# Side-chain changes in a minibinder for lipopolysaccharide heptosyltransferase II

The target is lipopolysaccharide heptosyltransferase II from a Burkholderiaceae bacterium.

Target sequence: MPRILVIAPHWIGDAVMSLPLITLIHNRFPNSSIDVLCTPWVGPIYRACPEMTSIIEHDFQHGALQWGLRRSIAQELKRQDYEMAFVLPNSFKSALIPWLAKIPKRIGYQGEFRFGLINLSLPNPSRHVRTPMIEHYAKLVEGLNPNSGSKKSSSASLND

Starting binder sequence: MTEEEKEEKFKKEMNKEAKKEFKKAKSKRELREIIVKIARDFSRDEEKGERLLRFLRERFFRRR

A model of the two together, with the target as the first chain:
């Protein structure tokens, strides 16, 4: 049974807008467990979500690295053998726990200075393009993407 | 004040208000009502918010 981790956004509005992604993950992996790592104030949003298995709450402060806390959480999560993590925030620090926990598939958008922390990355939209957050999060399931199985890049050649 | 600073301040205030409301909730139904209220506040400025509200109504209230 696959174990899947979701790294939640810090803000409650963003967390609400992430709920369609949770449904998409469940639909793709219906026999998986889906756990969320979040702050206590967004935890209730995920407790209302029928697809969630566990909600892991820690008091992350906005803008703070909290390296020691993140390292200790990662050590605890490493024992859970998660197969993948969806990293919803774009910050460097949001990718630390999945990376330290040795989660093999770490899906997220490309971010400043986090190359390598995320290994199944999607390009961030240009700063002049406004993508609705609902679609932005939902697109993360494409990061599992075996575009290797898709002919888009192979048929595109260089001119596309 | 920049637009980013205004947005961050708004998000901080929403977090504070939601924290108070979630503490009062005694049931999953009350949690879901709060979540829909949050989504409505976000969607009043954008047409895409109707998609979120439709999704939430279907997910939270379609199955008993």
């Amino acid at each position: 049974m696959p174990r899947i981790l979701v790294i939640a956004p810090h803000w409650i509005g963003d967390a609400v807008m992430s709920l369609p992604l949770i449904t998409l993950i469940h639909n793709r992996f219906p026999n998986s467990s889906i756990d969320v790592l979040c702050t206590p104030w967004v935890g209730p949003i995920y407790r209302a979500c029928p697809e969630m298995t566990s909600i892991i709450e820690h008091d992350f402060q906005h803008g703070a690295l909290q390296w020691g806390l993140r390292r200790s959480i990662a050590q605890e999560l490493k024992r859970q053998d998660y197969e993948m993590a969806f990293v919803l925030p774009n910050s460097f620090k949001s990718a630390l726990i999945p990376w330290l926990a040795k989660i093999p598939k770490r899906i997220g958008y490309q971010g400043e200075f986090r190359f390598g922390l995320i290994n199944l990355s999607l390009p961030n939209p240009s700063r002049h393009v406004r993508t609705p957050m609902i679609e932005h999060y939902a697109k993360l399931v494409e990061g599992l993407n075996p575009n290797s199985g898709s002919k888009k890049s192979s048929s595109a050649s260089l001119n596309d | 004040m920049t637009e980013e600073e205004k947005e961050e301040k708004f998000k901080k205030e929403m977090n504070k208000e939601a924290k108070k409301e979630f503490k009062k909730a005694k049931s999953k139904r009350e949690l879901r009502e709060i979540i829909v209220k949050i989504a409505r506040d976000f969607s009043r400025d954008e047409e895409k918010g109707e998609r979120l509200l439709r999704f939430l109504r279907e997910r939270f209230f379609r199955r008993r």

All structures and effects on binding here are a prediction model's best guesses, and none is measured.

## F to Y at position 22, F to H at position 60

Changing the binder to Y22 and H60 seems to hurt predicted binding, so the starting sequence remains the baseline. F22 normally rests against target P44 and I45, and F60 against target A48. Both replacements bring polar atoms to nonpolar contacts, a possible cost, but the model cannot place this design reliably.

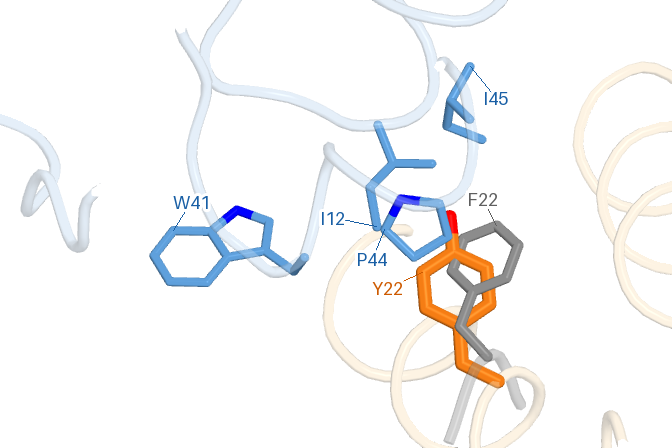
F to Y at position 22 near target I12, W41, P44 and I45, with the old side chain gray, the new one orange and target residues blue. Here and below, any dashes link polar atoms that lie close in one sampled model; the discussion ignores those that don't recur across predictions.

## E to F at position 7, L to F at position 52

With F7 and F52, the binder is predicted to be tighter, and this design becomes the baseline. In helix 3, F52 keeps the leucine's contacts with target P20 and I134 and adds V16 and M17. F7 grazes target M133, whereas E7 has no lasting partner. Fuller coverage of the hydrophobic patch is a plausible explanation, though neither change is tested alone.

Elsewhere, binder E46 reaches target I134, K48 moves from target P132 to a salt bridge with E135, and E8 loses its hold on target W11 and H62.

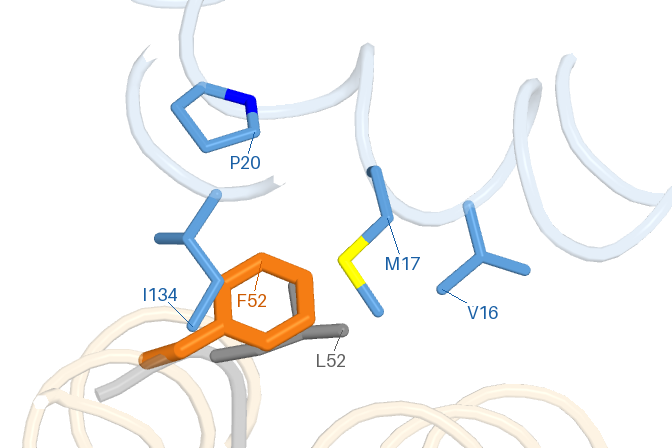
L to F at position 52, with target V16, M17, P20 and I134.

## E to L at position 8

In predicted binding, L8 makes the binder superior to the baseline and is carried forward. The glutamate in helix 1 only brushes target W11, while leucine settles against it. A nonpolar side chain probably suits the indole ring better and costs less to remove from water. Binder S43 also gains contact with target I134.

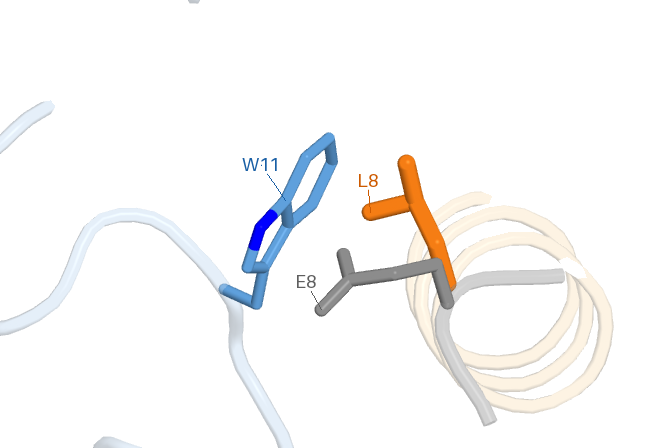
E to L at position 8, with target W11.

## I to S at position 38

The S38 change sharply reduces predicted affinity and is dropped. I38 in helix 2 sits against target V16, and with serine the model finds no dependable arrangement for the complex. A small polar residue probably cannot fill this hydrophobic site.

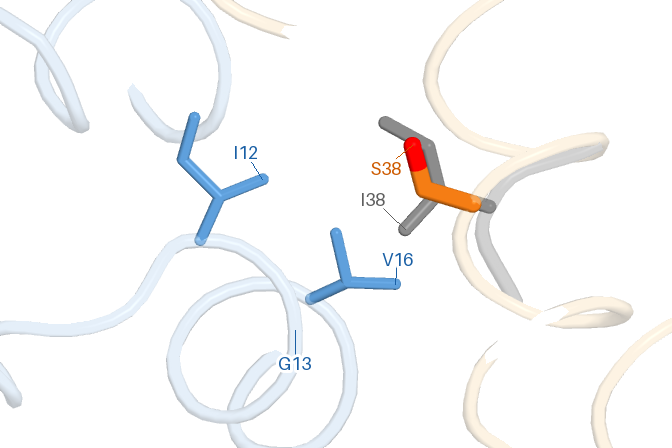
I to S at position 38, with target I12, G13 and V16.

## S to D at position 43, E to L at position 46

The D43 and L46 pair seems to hurt in the model, and the baseline stands. S43 touches target I134, while the loop residue E46 lies along target P132, M133 and I134, hydrogen-bonding to the backbone of the latter two. Neither replacement stays in contact. Leucine has no side-chain hydrogen-bond acceptor, which may contribute.

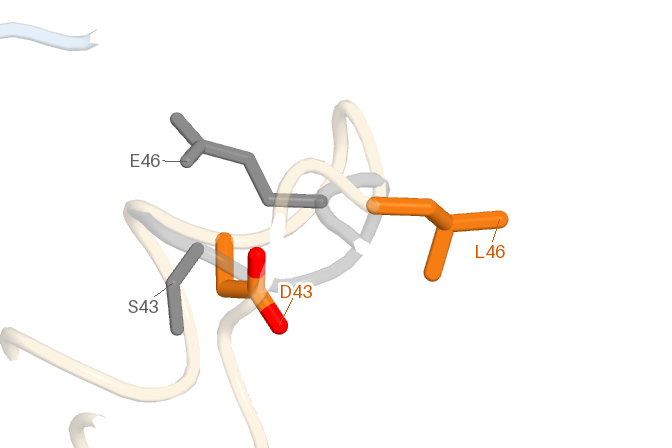
E to L at position 46 and S to D at position 43, with the old binder laid onto the new pose and no target residue near enough to draw.

## K to M at position 19, L to F at position 31

With M19 and F31, binding is predicted to be looser, so neither is kept. M19 meets target W41 just as lysine does. F31 retains the leucine's contact with target P44 but loses A48. Binder F22 also leaves target P44, and R32 no longer rests on target A48, suggesting that the ring disturbs its neighbours.

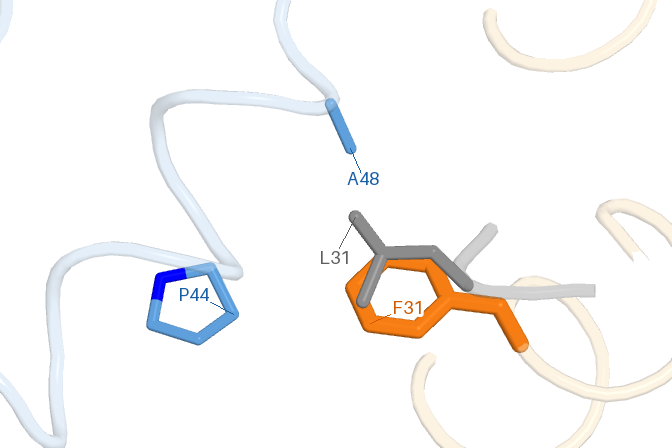
L to F at position 31, with target P44 and A48.

## F to I at position 42

In predicted binding, I42 leaves the binder on par with the baseline, which keeps F42. Both residues cover target G13 and M17. Isoleucine adds target V16, while binder F52 loses target M17. This helix 2 site apparently accepts hydrophobic bulk without needing a ring.

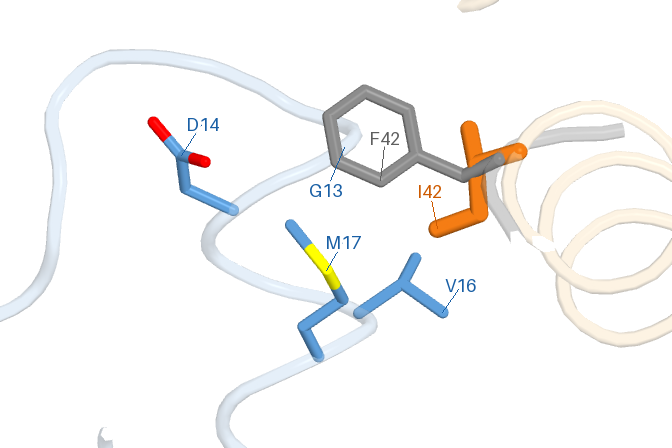
F to I at position 42, with target G13, D14, V16 and M17.

## F to N at position 22, A to Y at position 39

The N22 and Y39 pair greatly reduces predicted affinity and is discarded. In the baseline, F22 spans target I12, P44 and I45, and A39 just reaches target V16. The new complex is too uncertain to read. Asparagine may leave the patch uncovered, tyrosine may crowd the space that alanine fits, or both.

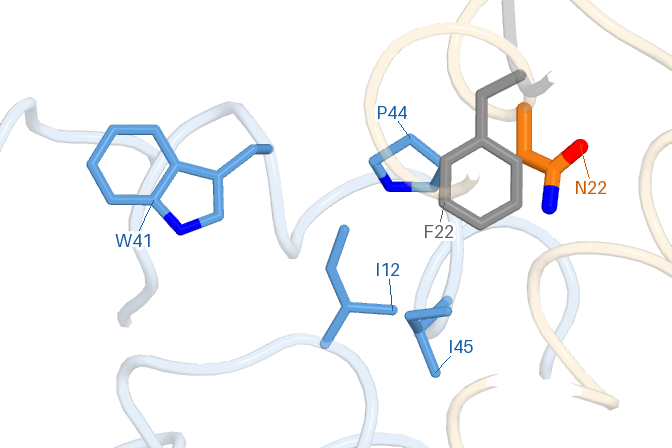
F to N at position 22, laid onto the earlier design's pose, with target I12, W41, P44 and I45.

## K to V at position 11, F to H at position 42

The V11 and H42 changes seem to hurt predicted binding badly and are not adopted. Valine still touches target W11 but cannot form the lysine's salt bridge with target D14. H42 keeps target G13 and M17, though with a more polar ring. The lost charge pair and the added polarity are both plausible costs.

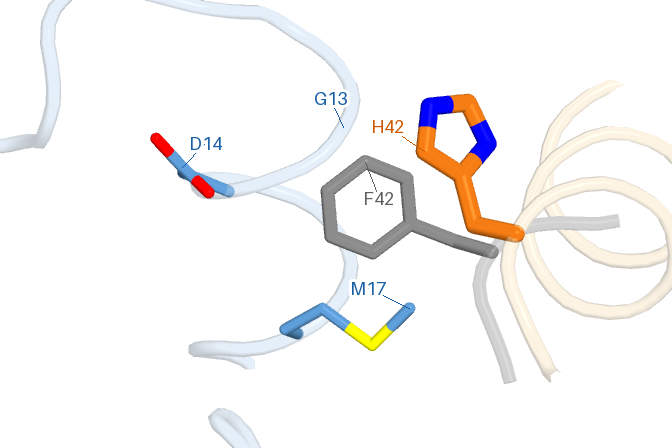
F to H at position 42, with target G13, D14 and M17.

## I to M at position 38

With M38, the binder is predicted to be far looser, so I38 stays. Methionine gives up target V16 and only skims I12 and I45, while binder E46 loosens its grip on target M133 and I134. Together with the serine result, this suggests that isoleucine's compact, branched shape matters as well as its hydrophobicity.

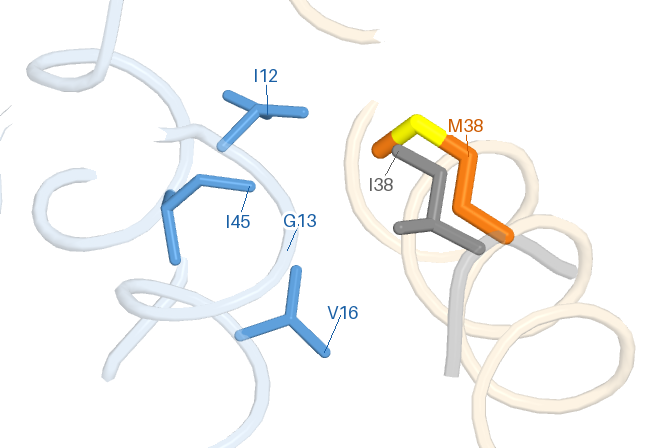
I to M at position 38, with target I12, G13, V16 and I45.

## S to E at position 43

The E43 change presumably leaves binding level with the baseline, which keeps S43. The serine's contact with target I134 gives way to glancing contacts with M17, P132 and I134. Binder E46 loses several interactions with target P132 to I134 at no evident cost, so these may not all be essential.

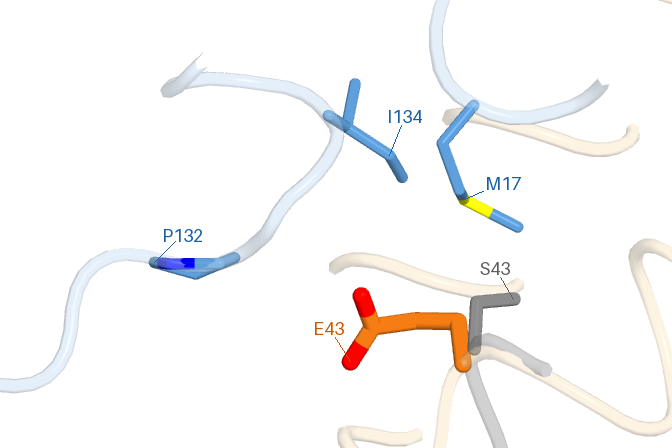
S to E at position 43, with target M17, P132 and I134.

## K to F at position 19, G to F at position 49

The F19 and F49 pair lowers predicted affinity greatly and is set aside. F19 keeps the lysine's contact with target W41. G49 in helix 3 lies just within reach of target I134, but F49 finds no stable partner, and binder I38 loses target V16. A ring in place of glycine may push the helices out of position.

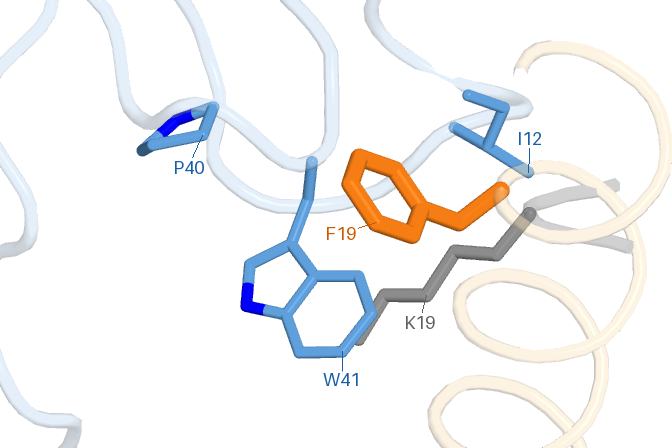
K to F at position 19, with target I12, P40 and W41.

## K to Y at position 11, K to W at position 19

The Y11 and W19 changes seem to hurt severely in the model, leaving the baseline intact. W19 retains target W41 and adds P44. Y11 retains target W11 but loses the salt bridge with D14. As with valine at position 11, that loss may matter, and the added aromatic contact does not rescue the design.

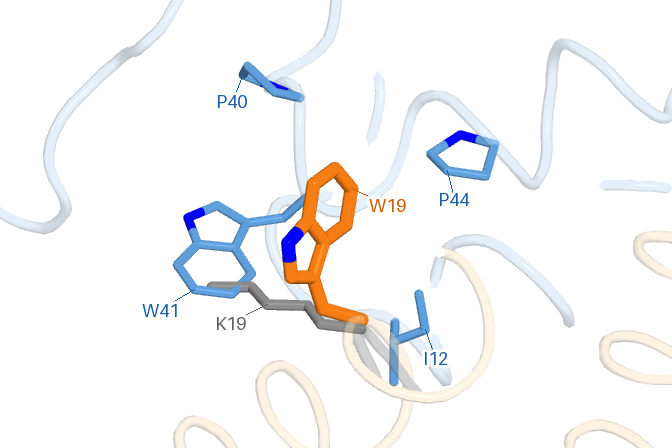
K to W at position 19, with target I12, P40, W41 and P44.

## A to L at position 18, K to R at position 48

With L18 and R48, binding is predicted to be much looser, and both are dropped. L18 touches target I12, as alanine does. R48 preserves the salt bridge to target E135 but lacks the lysine's close packing there. These modest differences do not explain so large a decline, although crowding at position 18 is possible.

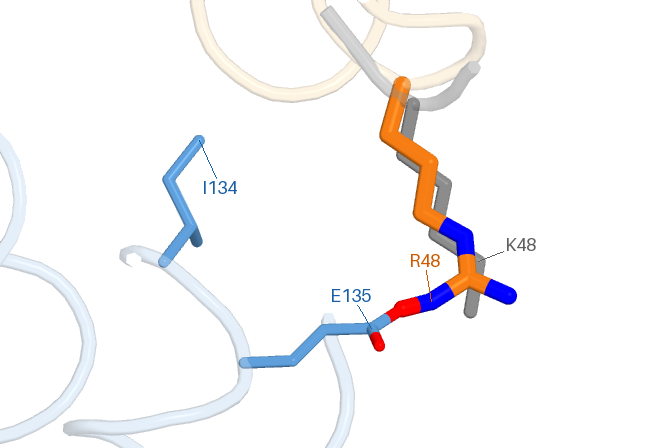
K to R at position 48, with target I134 and E135.

## E to R at position 46, F to Y at position 60

In predicted binding, R46 and Y60 make the binder inferior to the baseline and are not kept. Y60 trades the phenylalanine's contact with target A48 for L19, C49 and P50. R46 abandons target P132 to I134. Like leucine, arginine cannot accept the glutamate's backbone hydrogen bonds, though Y60 may share the cost.

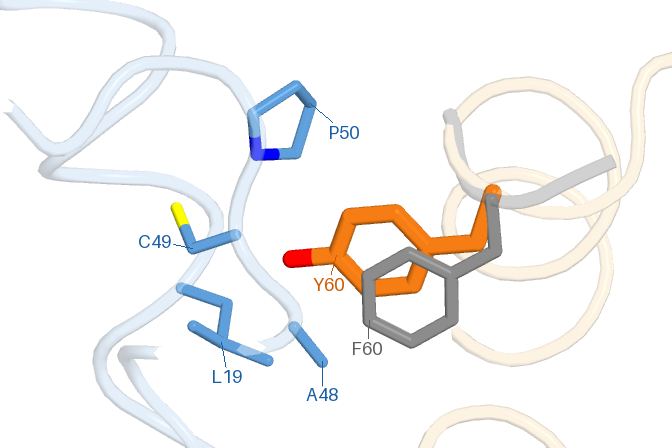
F to Y at position 60, with target L19, A48, C49 and P50.

## N to D at position 15, R to K at position 59

The D15 and K59 pair enhances predicted affinity and becomes the baseline. D15 keeps the asparagine's contacts with target W11 and I12, including the hydrogen bond to the I12 backbone. K59 preserves the salt bridge to target E51, while adding a hydrogen bond to T23 and contact with P50. Lysine may fit this spot better, and aspartate may strengthen an existing bond, but their effects are not separated.

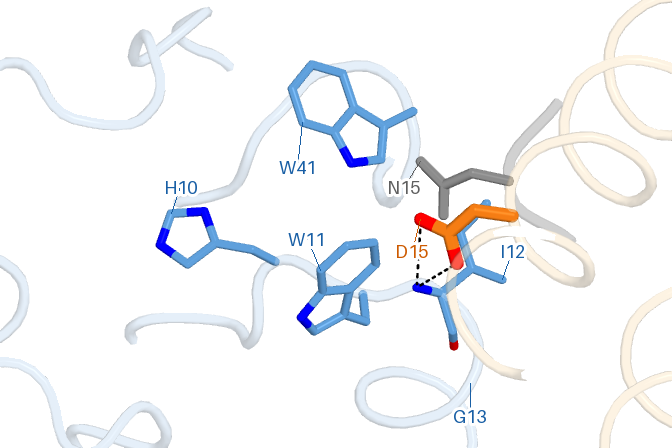
N to D at position 15, with target H10, W11, I12, G13 and W41.

## L to I at position 31, D to F at position 45

The I31 and F45 changes seem to hurt predicted binding, so the baseline holds. L31 lightly touches target P44, R47 and A48, whereas I31 settles on P44 alone. F45 grazes target R130 from a loop position where aspartate has no regular partner. A largely exposed ring may be unfavorable, and binder K11 also loses target W11.

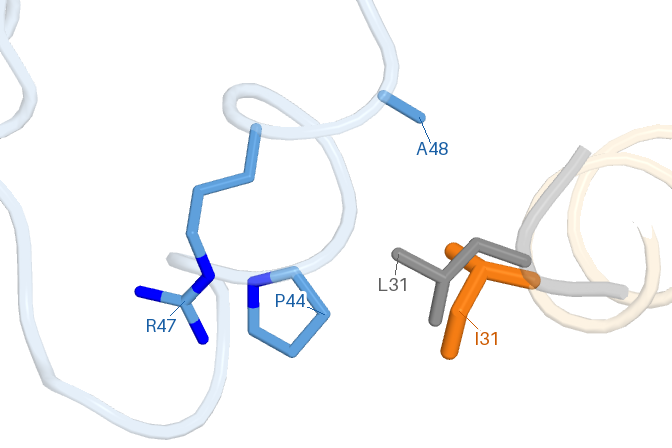
L to I at position 31, with target P44, R47 and A48.

## R to P at position 51, L to E at position 56

With P51 and E56, the binder is predicted to be far looser, and neither is retained. Position 51 has no persistent target contact before or after, but proline could distort helix 3. E56 loses the leucine's contact with target L19. Binder F55 also leaves target L19 and F52 leaves target M17, consistent with a poorly seated helix.

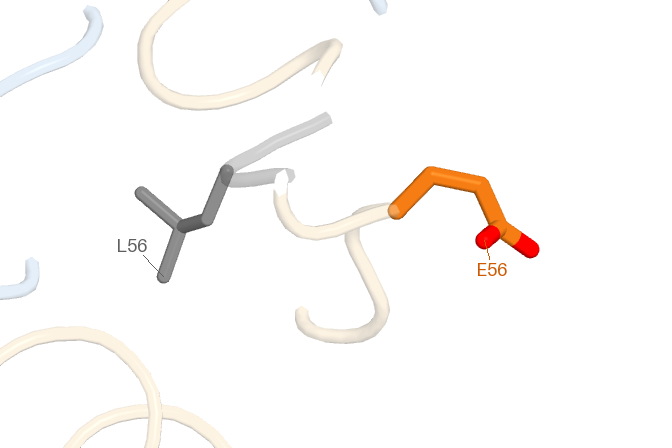
L to E at position 56, with the old binder laid onto the new pose and no target residue near enough to draw.

## F to L at position 22, L to F at position 31

In predicted binding, L22 and F31 make the binder far inferior to the baseline and are discarded. L22 keeps target I12 but loses P44 and I45. F31 presses on target P44 and A48, which leucine only brushes. That firmer contact apparently cannot replace the reach of F22, or is itself disruptive.

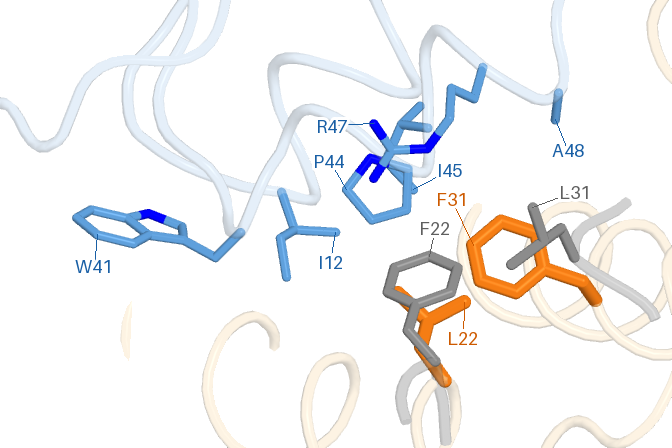
F to L at position 22 and L to F at position 31, with target I12, W41, P44, I45, R47 and A48.

## The resulting binder

The best design carries E to F at position 7, E to L at position 8, N to D at position 15, L to F at position 52 and R to K at position 59. It is predicted to bind far better than the starting binder, with a confidently modelled interface.

Final binder sequence: MTEEEKFLKFKKEMDKEAKKEFKKAKSKRELREIIVKIARDFSRDEEKGERFLRFLREKFFRRR

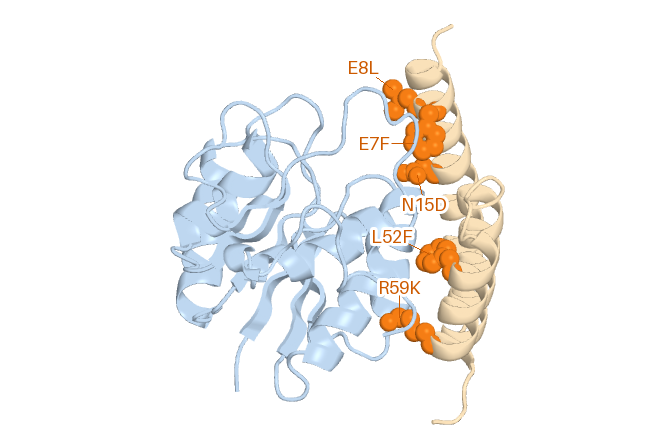
The whole final complex, with the target pale blue, the binder pale orange and side chains that differ from the start as orange spheres.

## What the predictions favor

The predictions favor a closely fitted hydrophobic center. Single changes give the clearest evidence: leucine at binder position 8 against target W11, isoleucine at 38 against target V16, and phenylalanine or isoleucine at 42 over target G13 and M17. Paired changes support F22 across target I12, P44 and I45, and F52 across target V16, M17, P20 and I134. Binder F55, L56 and F60 cover target L19, and the untested I35 meets target V16 and I45.

Around this center, the favored design pairs binder K11, K48 and K59 with target D14, E135 and E51, respectively. Binder D15 and R32 hydrogen-bond to the target backbone at I12 and A48. Both designs replacing E46 fare worse, although its individual contacts come and go, while position 43 tolerates serine or glutamate.

The predictions argue against serine or methionine at binder position 38. Less certainly, because these changes come in pairs, they disfavor replacing K11, K19, F22, L31 or F60, adding bulk at 18, 39 or 49, and putting proline or a buried charge into helix 3. Larger side chains appear useful only where they fit without displacing their neighbours.